# Side-chain swaps in an antibody Fv against a bacterial DUF6883 protein

The starting design was an antibody Fv that sat across two loops of a bacterial DUF6883 domain-containing protein, with its light chain reaching a nearby helix. All complexes described here were modelled, and the binding outcomes are predictions drawn from them rather than measurements.

Target: MKLPRNREAIVPERKITEYLLSESHPVGKAKARYFRALGYSERNASQLKEDLTAIAVTYEVTEMIDTPFGRKYVVDGALATPGGIKARVRTVWIVEAGEDISRFVTAYPREEENRGVESD

Starting design: VH: QVQLVQSGAEVKKPGASVKVSCKGSGYTFTKYKIHWVRQAPGQRLEWIGEIIVKRGSTYYNQKFKGRVTLTVDISASTAYMELSSLRSEDTAVYYCAREPLWRELLGAFDVWGQGTLVTVSS VL: DVVMTQSPLSLPVTPGEPASISCRSSQSLLYYEGDNILNWYLQKPGQSPQLLIYGGSNRFSGVPDRFSGSGSGTDFTLKISRVEAEDVGVYYCMQAVEYPTTFGQGTKVEIK

Computed backbone of the complex, before any changes:
């Protein structure tokens, strides 16, 4: 199955600039180092937004998780990154309780498919 | 005025079922979840489950799986909790409570019903 | 299940004095973007629970400013700067980050 209403999936700008690319974010700073190493920065933040949206449109849901705030969906896919590397990532989306549209939650490397990336 | 008004106290025998109602007023019923929580005498609050009013979708505490059913009647602005195969340890005060759908209160229950005492005689 | 542990379980206080209640969770209650999904309720004698604090530190509408919440992740504190007679009852913390939603054991606050 695909992400519900995947063509309308929302990736908030602050998720890109204040979370995925922010090296000072208490939760997201390790992710920021990863995405910056792939060639993403403030100068091309819109490209990261577009690339994450393309994952939601292109790839199928691999896992569904019910939470008190809504249903999370895991969508694994590949980024054609600005650095020229094709990176496998896991993206997480939520349809919040009372909403119909998926919103971006987070993304991180899919370890077994990104050989040479150490993670813990 | 916003309130949740529950049905009256019930006395049941072991093995029976009970259905508790929870009528909402003073607010838009479909913009909330309804939670059910119980409290046995002298014990902590225990979450039973939730229902998203506008969809009728439910999630149950696995402790009650197979014995609890949550429903809503939107036209009556009323939620229901049915608990079957009652045992003496099900004796408790049962509360309904609402939670806003859009995380305004970060999962908090802002309005509670007055509680319904269910006594299971053994 | 996320286990919520309160201390103390019984808290006799003198009116006008401060009170402090600890709530500890077996897992982090930080939800996406750093919100703590930790809520505090007061159940006064013979009453239903009422919301005091949501998100660890946000006072609910109409709650007196003598109530404050603090903490993050796994360790949270509710403080009453000056206890009044109407503050007696059982205080509960609740997590709503994961199913099932769970409560602490309760802290009974009494006037001594």
């Amino acid at each position: 199955m695909k992400l519900p209403r995947n063509r309308e999936a929302i990736v908030p700008e602050r998720k890109i600039t204040e979370y995925l690319l922010s090296e000072s974010h208490p939760v997201g700073k390790a992710k920021a180092r990863y995405f910056r190493a792939l060639g993403y920065s403030e100068r091309n933040a819109s490209q990261l937004k577009e690339d994450l949206t393309a994952i939601a449109v292109t790839y199928e849901v691999t896992e569904m998780i019910d939470t008190p705030f809504g249903r999370k969906y895991v969508v694994d896919g590949a980024l054609a990154t600005p650095g020229g590397i094709k990176a496998r990532v896991r993206t997480v989306w939520i349809v919040e309780a009372g909403e119909d549209i998926s919103r971006f939650v987070t993304a991180y490397p899919r370890e077994e498919e990104n050989r040479g990336v150490e993670s813990d | 005025q916003v309130q949740l008004v529950q049905s009256g106290a019930e006395v049941k025998k072991p093995g029976a079922s009970v259905k508790v109602s929870c009528k909402g007023s003073g607010y838009t019923f479909t913009k909330y979840k309804i939670h059910w929580v119980r409290q046995a005498p002298g014990q902590r609050l225990e979450w039973i489950g939730e229902i998203i009013v506008k969809r009728g979708s439910t999630y149950y505490n696995q402790k009650f799986k197979g014995r609890v059913t949550l429903t809503v009647d939107i036209s009556a602005s009323t939620a229901y909790m049915e608990l079957s195969s009652l045992r003496s340890e099900d004796t408790a005060v049962y509360y309904c409570a609402r939670e806003p759908l859009w995380r305004e209160l970060l999962g908090a229950f802002d309005v509670w019903g007055q509680g319904t005492l269910v006594t299971v005689s053994s | 299940d996320v286990v919520m542990t309160q201390s103390p379980l019984s808290l006799p206080v003198t009116p006008g004095e401060p009170a402090s209640i600890s709530c500890r969770s077996s897992q982090s209650l930080l939800y996406y973007e750093g919100d703590n999904i930790l809520n505090w309720y007061l159940q006064k004698p013979g009453q239903s629970p009422q919301l005091l604090i949501y998100g660890g530190s946000n006072r609910f509408s109409g709650v007196p400013d003598r109530f404050s919440g603090s903490g993050s992740g796994t360790d949270f504190t509710l403080k009453i700067s000056r206890v009044e007679a109407e503050d007696v009852g059982v205080y509960y913390c609740m997590q709503a980050v994961e199913y099932p939603t769970t409560f602490g054991q309760g802290t009974k606050v009494e006037i001594k």

Binder residues carry H: for the heavy chain or L: for the light, numbered sequentially along each. Target residues have no prefix.

CDR-L1, CDR-L3, CDR-H1 and CDR-H3 gathered around the target's Pro68–Phe69 loop. CDR-H2 and CDR-H3 met the Ala97–Asp100 loop, while L:Glu33 formed salt bridges with the helical Arg14 and Lys15.

## H:Arg103→Ala

Compared with the starting design, the binder carrying H:Arg103→Ala showed a loss of predicted affinity. This CDR-H3 arginine had rested against Phe69 and formed a salt bridge with Glu96. Alanine has neither the reach nor the charge, which probably explains the loss, although the variant could not be placed reliably.

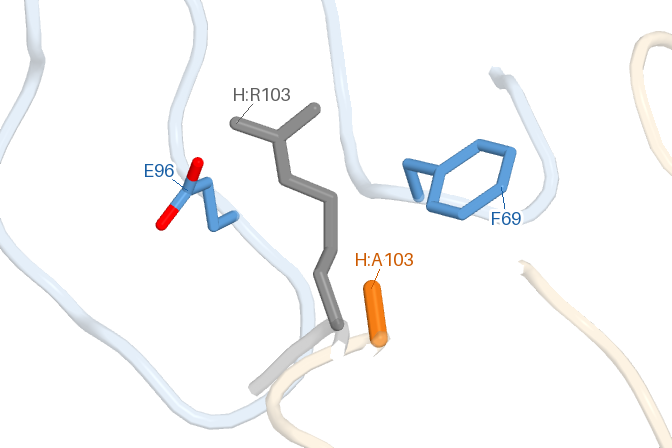
H:Arg103→Ala is shown beside Phe69 and Glu96, with the old side chain gray, the new one orange and target residues blue. Throughout, dashed lines are the polar contacts of just the one model drawn; a bond that most other predictions lack is treated as absent in the text.

## L:Tyr99→Arg

Set against the current lead, still the starting design, L:Tyr99→Arg was inferior in predicted binding. The CDR-L3 tyrosine had lain along Asp66, Thr67 and Pro68, hydrogen-bonding to the Thr67 backbone. The arginine's placement was uncertain, but a flexible, charged chain is plausibly a poor substitute for a flat ring, even near an aspartate.

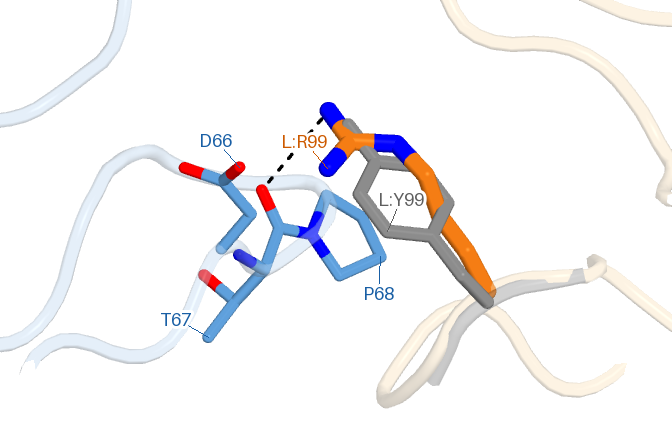
L:Tyr99→Arg is shown with Asp66, Thr67 and Pro68.

## L:Tyr32→Gly and L:Tyr99→Trp

The binder with L:Tyr32→Gly and L:Tyr99→Trp was predicted to be comparable to the current lead, and neither swap was kept. In CDR-L1, glycine gave up the tyrosine's contact with Val105 and only grazed Asp120. Tryptophan still covered Asp66 through Pro68, without the backbone hydrogen bond, and H:Tyr59 lost its contact with Asp66. The larger ring may have offset these losses.

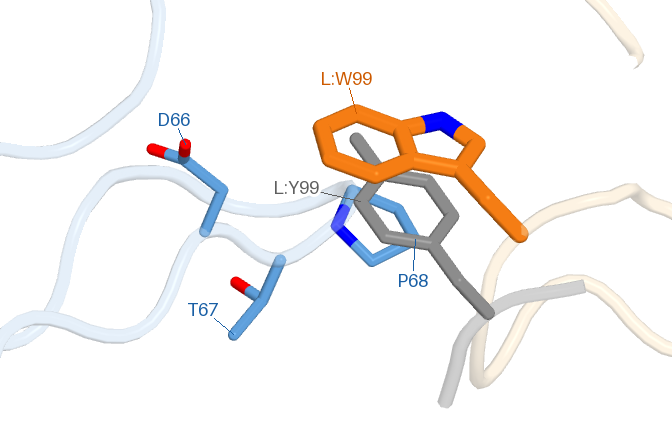
L:Tyr99→Trp is shown with Asp66, Thr67 and Pro68.

## H:Lys54→Asn and L:Tyr31→Leu

Relative to the current lead, H:Lys54→Asn with L:Tyr31→Leu left computed affinity about the same, and the pair was dropped. The CDR-H2 lysine had touched Gly98 and hydrogen-bonded to its backbone, whereas the shorter asparagine found no consistent partner. In CDR-L1, leucine took over the packing against Phe69, suggesting that this contact did not require a ring.

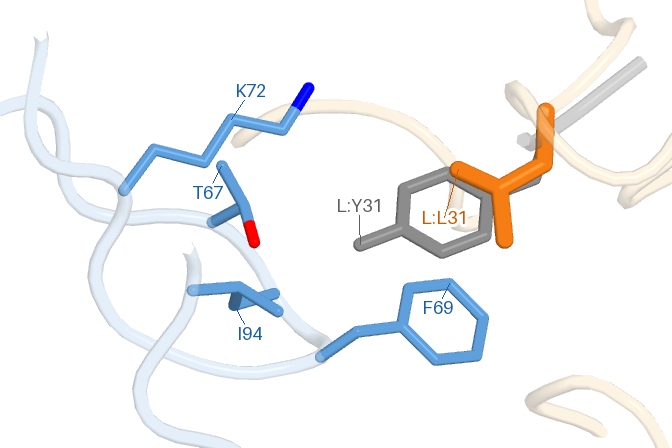
L:Tyr31→Leu is shown among Thr67, Phe69, Lys72 and Ile94.

## H:Leu101→Tyr

Modelled binding of the H:Leu101→Tyr variant was indistinguishable from that of the current lead, which stayed in place. The CDR-H3 leucine had covered Ala97 and Gly98; tyrosine covered Gly98 and Glu99 and hydrogen-bonded to the latter. The pose shifted, bringing H:Trp102 onto Phe69 but separating H:Ile52 from Ala97 and H:Lys54 from Gly98. Gains and losses apparently cancelled.

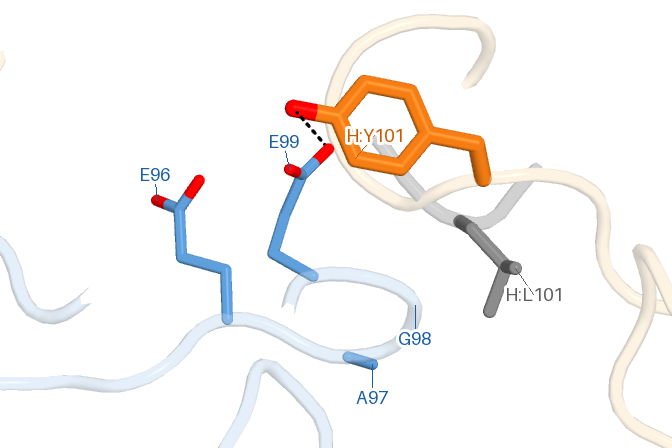
H:Leu101→Tyr is shown beside Glu96, Ala97, Gly98 and Glu99.

## L:Ala96→Trp

The binder with L:Ala96→Trp was predicted to be weaker than the current lead. This CDR-L3 alanine had only brushed Pro68 and Phe69. No dependable pose emerged for tryptophan, whose rigid indole may have been too bulky for the space.

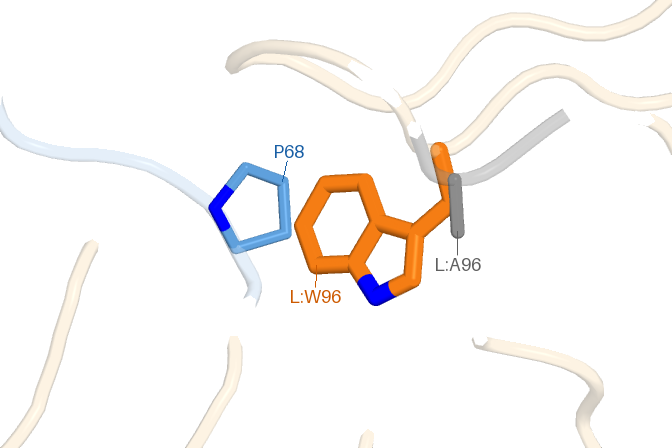
L:Ala96→Trp is shown near Pro68.

## L:Tyr99→Trp

Compared with the current lead, L:Tyr99→Trp alone showed essentially no change in expected affinity, so tyrosine stayed. This time the model left it unclear whether the ring still lay along Asp66 through Pro68. The outcome nevertheless agreed with the earlier paired swap in suggesting that another aromatic could serve here.

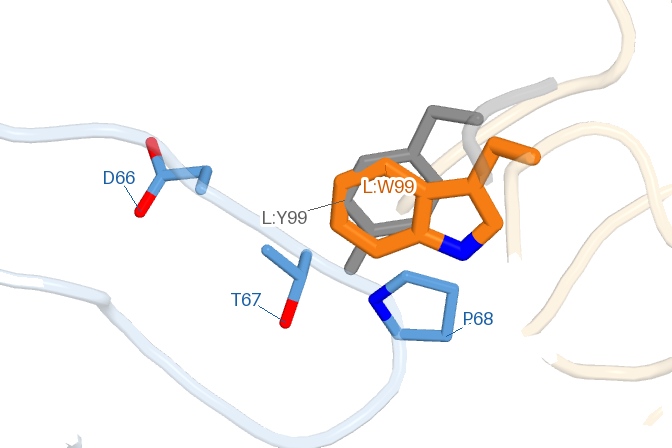
The single L:Tyr99→Trp swap is shown with Asp66, Thr67 and Pro68.

## L:Thr101→Leu

Set against the current lead, L:Thr101→Leu was superior in predicted binding and was carried forward. The CDR-L3 threonine had made no lasting contact with the target, whereas leucine reached Pro68. A longer, nonpolar side chain suits the proline ring, and this packing seemingly outweighed the loss of contact between H:Ile52 and Ala97.

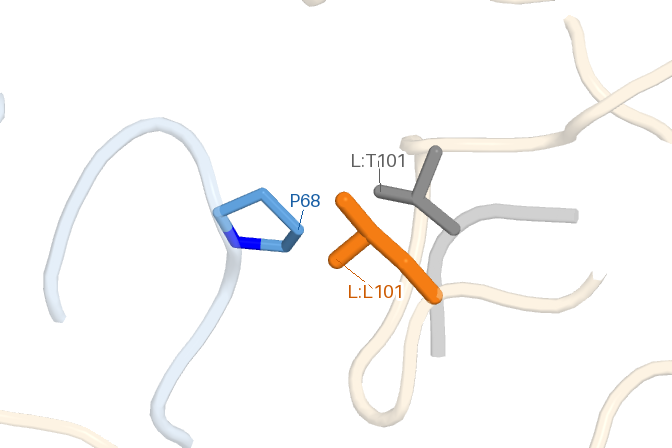
L:Thr101→Leu is shown with Pro68.

## L:Glu98→Asp

The binder with L:Glu98→Asp was computed to be on a par with the current lead and was not adopted. Both acids merely skimmed Pro68 from CDR-L3, so shortening the side chain while keeping its charge probably disturbed little.

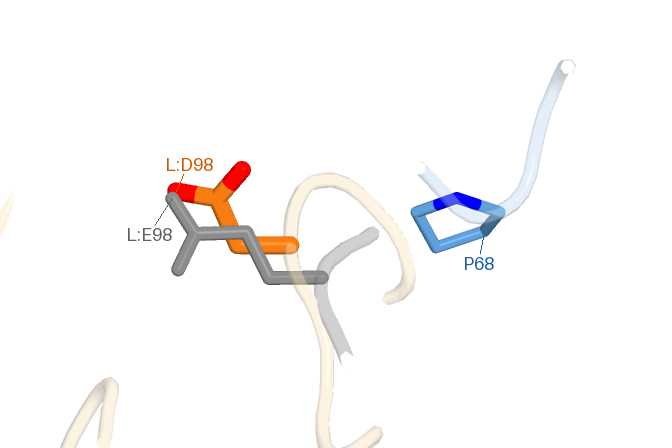
L:Glu98→Asp is shown near Pro68.

## L:Tyr99→Asp

Relative to the current lead, L:Tyr99→Asp showed a large loss of predicted affinity. The variant had no trustworthy pose. Aspartate would remove the broad surface covering Asp66 through Pro68 and put a negative charge near Asp66, a plausible double penalty.

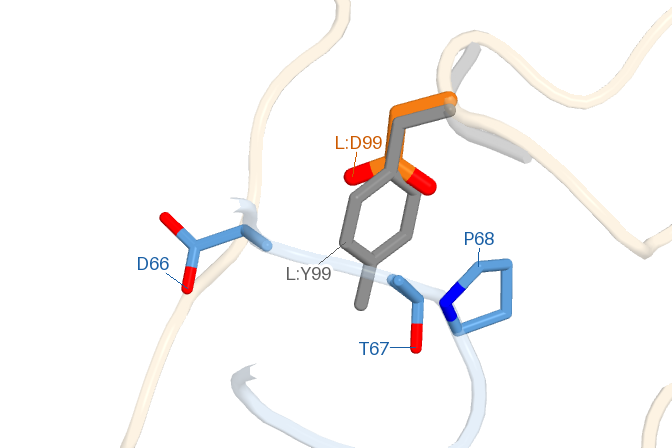
L:Tyr99→Asp is laid onto the earlier design's pose beside Asp66, Thr67 and Pro68.

## L:Glu98→Tyr and L:Leu101→Val

The variant combining L:Glu98→Tyr and L:Leu101→Val was far inferior to the current lead in modelled binding. The glutamate had grazed Pro68 and the leucine had packed against it, but neither replacement could be positioned with confidence. Valine may have fallen short of the proline, or tyrosine may have crowded the loop; the pair did not separate these possibilities.

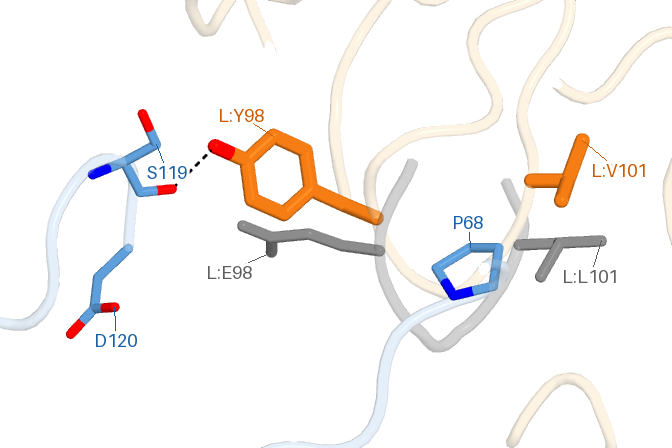
L:Glu98→Tyr and L:Leu101→Val are shown with Pro68, Ser119 and Asp120.

## L:Ala96→Leu

The binder with L:Ala96→Leu was predicted to be comparable to the current lead, and alanine was retained. Leucine, like alanine, made only glancing contact with Pro68 and Phe69. Given the tryptophan result, this position seemed to tolerate moderate bulk without rewarding it.

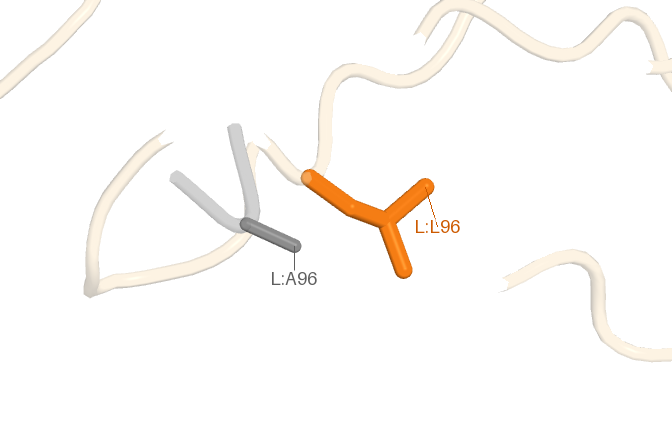
L:Ala96→Leu is shown with no target residue close enough to be drawn.

## H:Trp102→Gly

Compared with the current lead, H:Trp102→Gly showed a gain in computed affinity and was kept. The CDR-H3 tryptophan had been lying against Gly98 and Glu99, while glycine scarcely reached Phe69. Elsewhere, H:Ile52 regained Ala97 and L:Tyr32 formed a hydrogen bond to Glu96. Removing the indole, or freeing the backbone, may have let the neighbouring loops settle more closely.

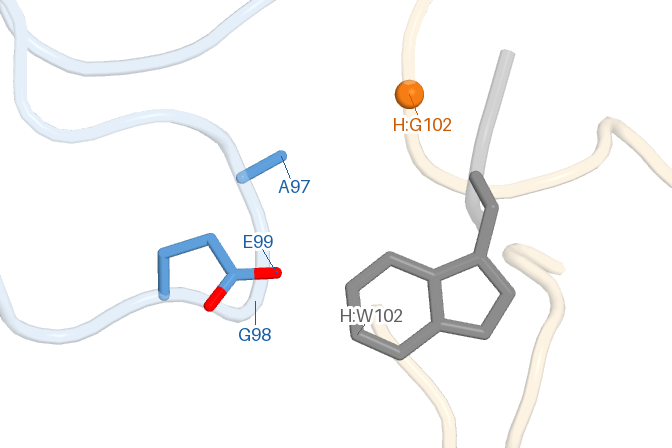
H:Trp102→Gly is shown with Ala97, Gly98 and Glu99.

## L:Tyr31→Asp and L:Glu98→Leu

Set against the current lead, L:Tyr31→Asp with L:Glu98→Leu was far superior in predicted binding, and both swaps were carried forward. The tyrosine had hydrogen-bonded to Thr67 and leaned on Phe69 and Lys72, whereas aspartate hardly met Phe69. Leucine, like the glutamate before it, only brushed Pro68.

Around them, L:Tyr32 gained packing against Phe69 and Glu96, and H:Arg55 against Gly98, while L:Tyr99 lost its hydrogen bond to Thr67. The smaller L:Asp31 may have made room for L:Tyr32. The direct contacts did not explain so large a gain, however, and neither swap can be credited alone.

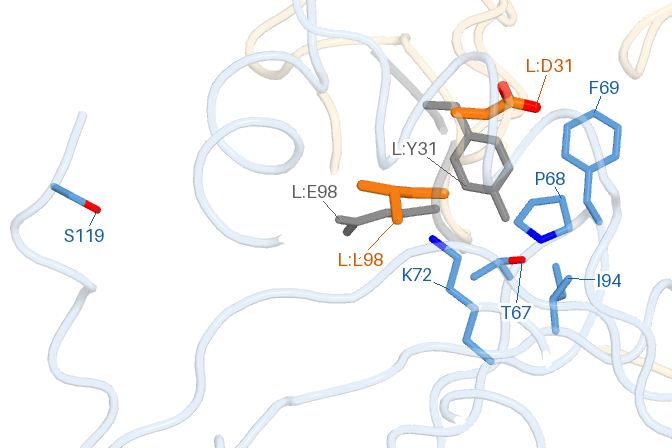
L:Tyr31→Asp and L:Glu98→Leu are shown with Thr67, Pro68, Phe69, Lys72 and Ile94.

## H:Leu106→Trp and L:Asp31→Trp

The binder with H:Leu106→Trp and L:Asp31→Trp was predicted to be weaker than the current lead. Both indoles, in CDR-H3 and CDR-L1, pressed on Phe69, which their predecessors had only skimmed, and L:Trp31 also reached Ile94. H:Arg103 regained a salt bridge with Glu96. Meanwhile, L:Tyr32 lost Phe69, Ile94 and its backbone hydrogen bond to Lys15, picking up Lys72 and Val92 instead. Displacing that tyrosine may have cost more than the new contacts returned.

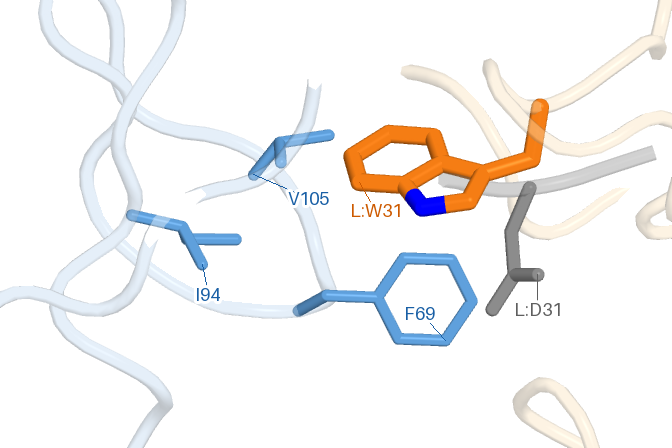
L:Asp31→Trp is shown with Phe69, Ile94 and Val105.

## H:Arg55→Lys

Relative to the current lead, H:Arg55→Lys showed no appreciable change in expected affinity, so arginine stayed. Lysine preserved this CDR-H2 position's salt bridge with Asp100 and its contact with Gly98, while the hydrogen bond moved from the backbone of Gly98 to that of Glu99. Either long, basic side chain appeared adequate.

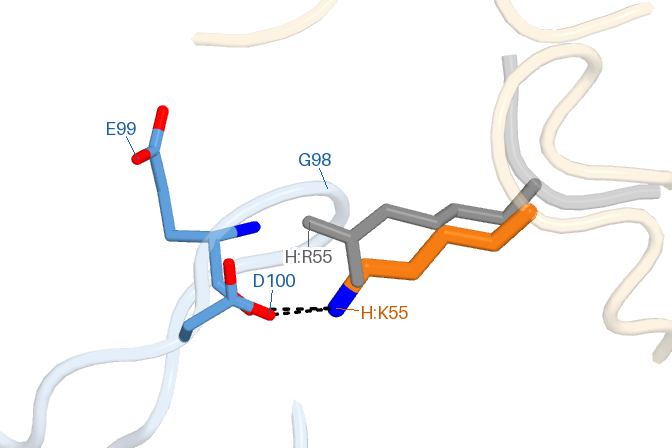
H:Arg55→Lys is shown with Gly98, Glu99 and Asp100.

## The final design and what the predictions favor

The best design carried H:Trp102→Gly, L:Tyr31→Asp, L:Glu98→Leu and L:Thr101→Leu. Its predicted binding was far better than that of the start, and its interface was modelled with confidence.

Final design: VH: QVQLVQSGAEVKKPGASVKVSCKGSGYTFTKYKIHWVRQAPGQRLEWIGEIIVKRGSTYYNQKFKGRVTLTVDISASTAYMELSSLRSEDTAVYYCAREPLGRELLGAFDVWGQGTLVTVSS VL: DVVMTQSPLSLPVTPGEPASISCRSSQSLLDYEGDNILNWYLQKPGQSPQLLIYGGSNRFSGVPDRFSGSGSGTDFTLKISRVEAEDVGVYYCMQAVLYPLTFGQGTKVEIK

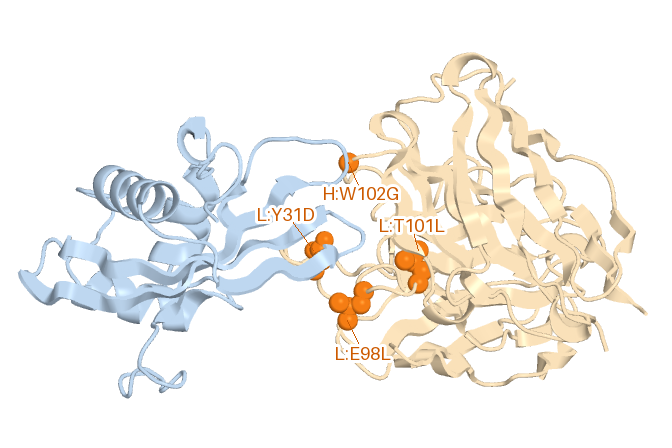
The whole final complex is shown with the target pale blue, the binder pale orange and side chains that differ from the start as orange spheres.

The predictions favor a binder that wraps the Pro68–Phe69 loop in nonpolar surface: an aromatic at L:99 along Asp66 through Pro68, leucine at L:101 against Pro68, and L:Ile37 and the long H:Arg103 against Phe69. In the final model L:Tyr32 also spanned Phe69, Ile94, Glu96 and Val105, although glycine had been tolerated there in an early paired swap.

Polar contacts surrounded this patch. A basic residue at H:55 paired with Asp100, and L:Glu33 with Arg14 and Lys15, despite lying near the like-charged Glu96. H:Lys33 and H:Lys54 hydrogen-bonded to the backbones of Pro68 and Gly98, respectively.

The predictions also favor small residues beside the main contacts, namely glycine at H:102 and aspartate at L:31, the latter together with leucine at L:98. They disfavor a charge at L:99, alanine at H:103, tryptophan at L:96, tryptophans at both L:31 and H:106, and tyrosine at L:98 combined with valine at L:101. Extra bulk seemed useful only where it reached the target without greatly disturbing its neighbours.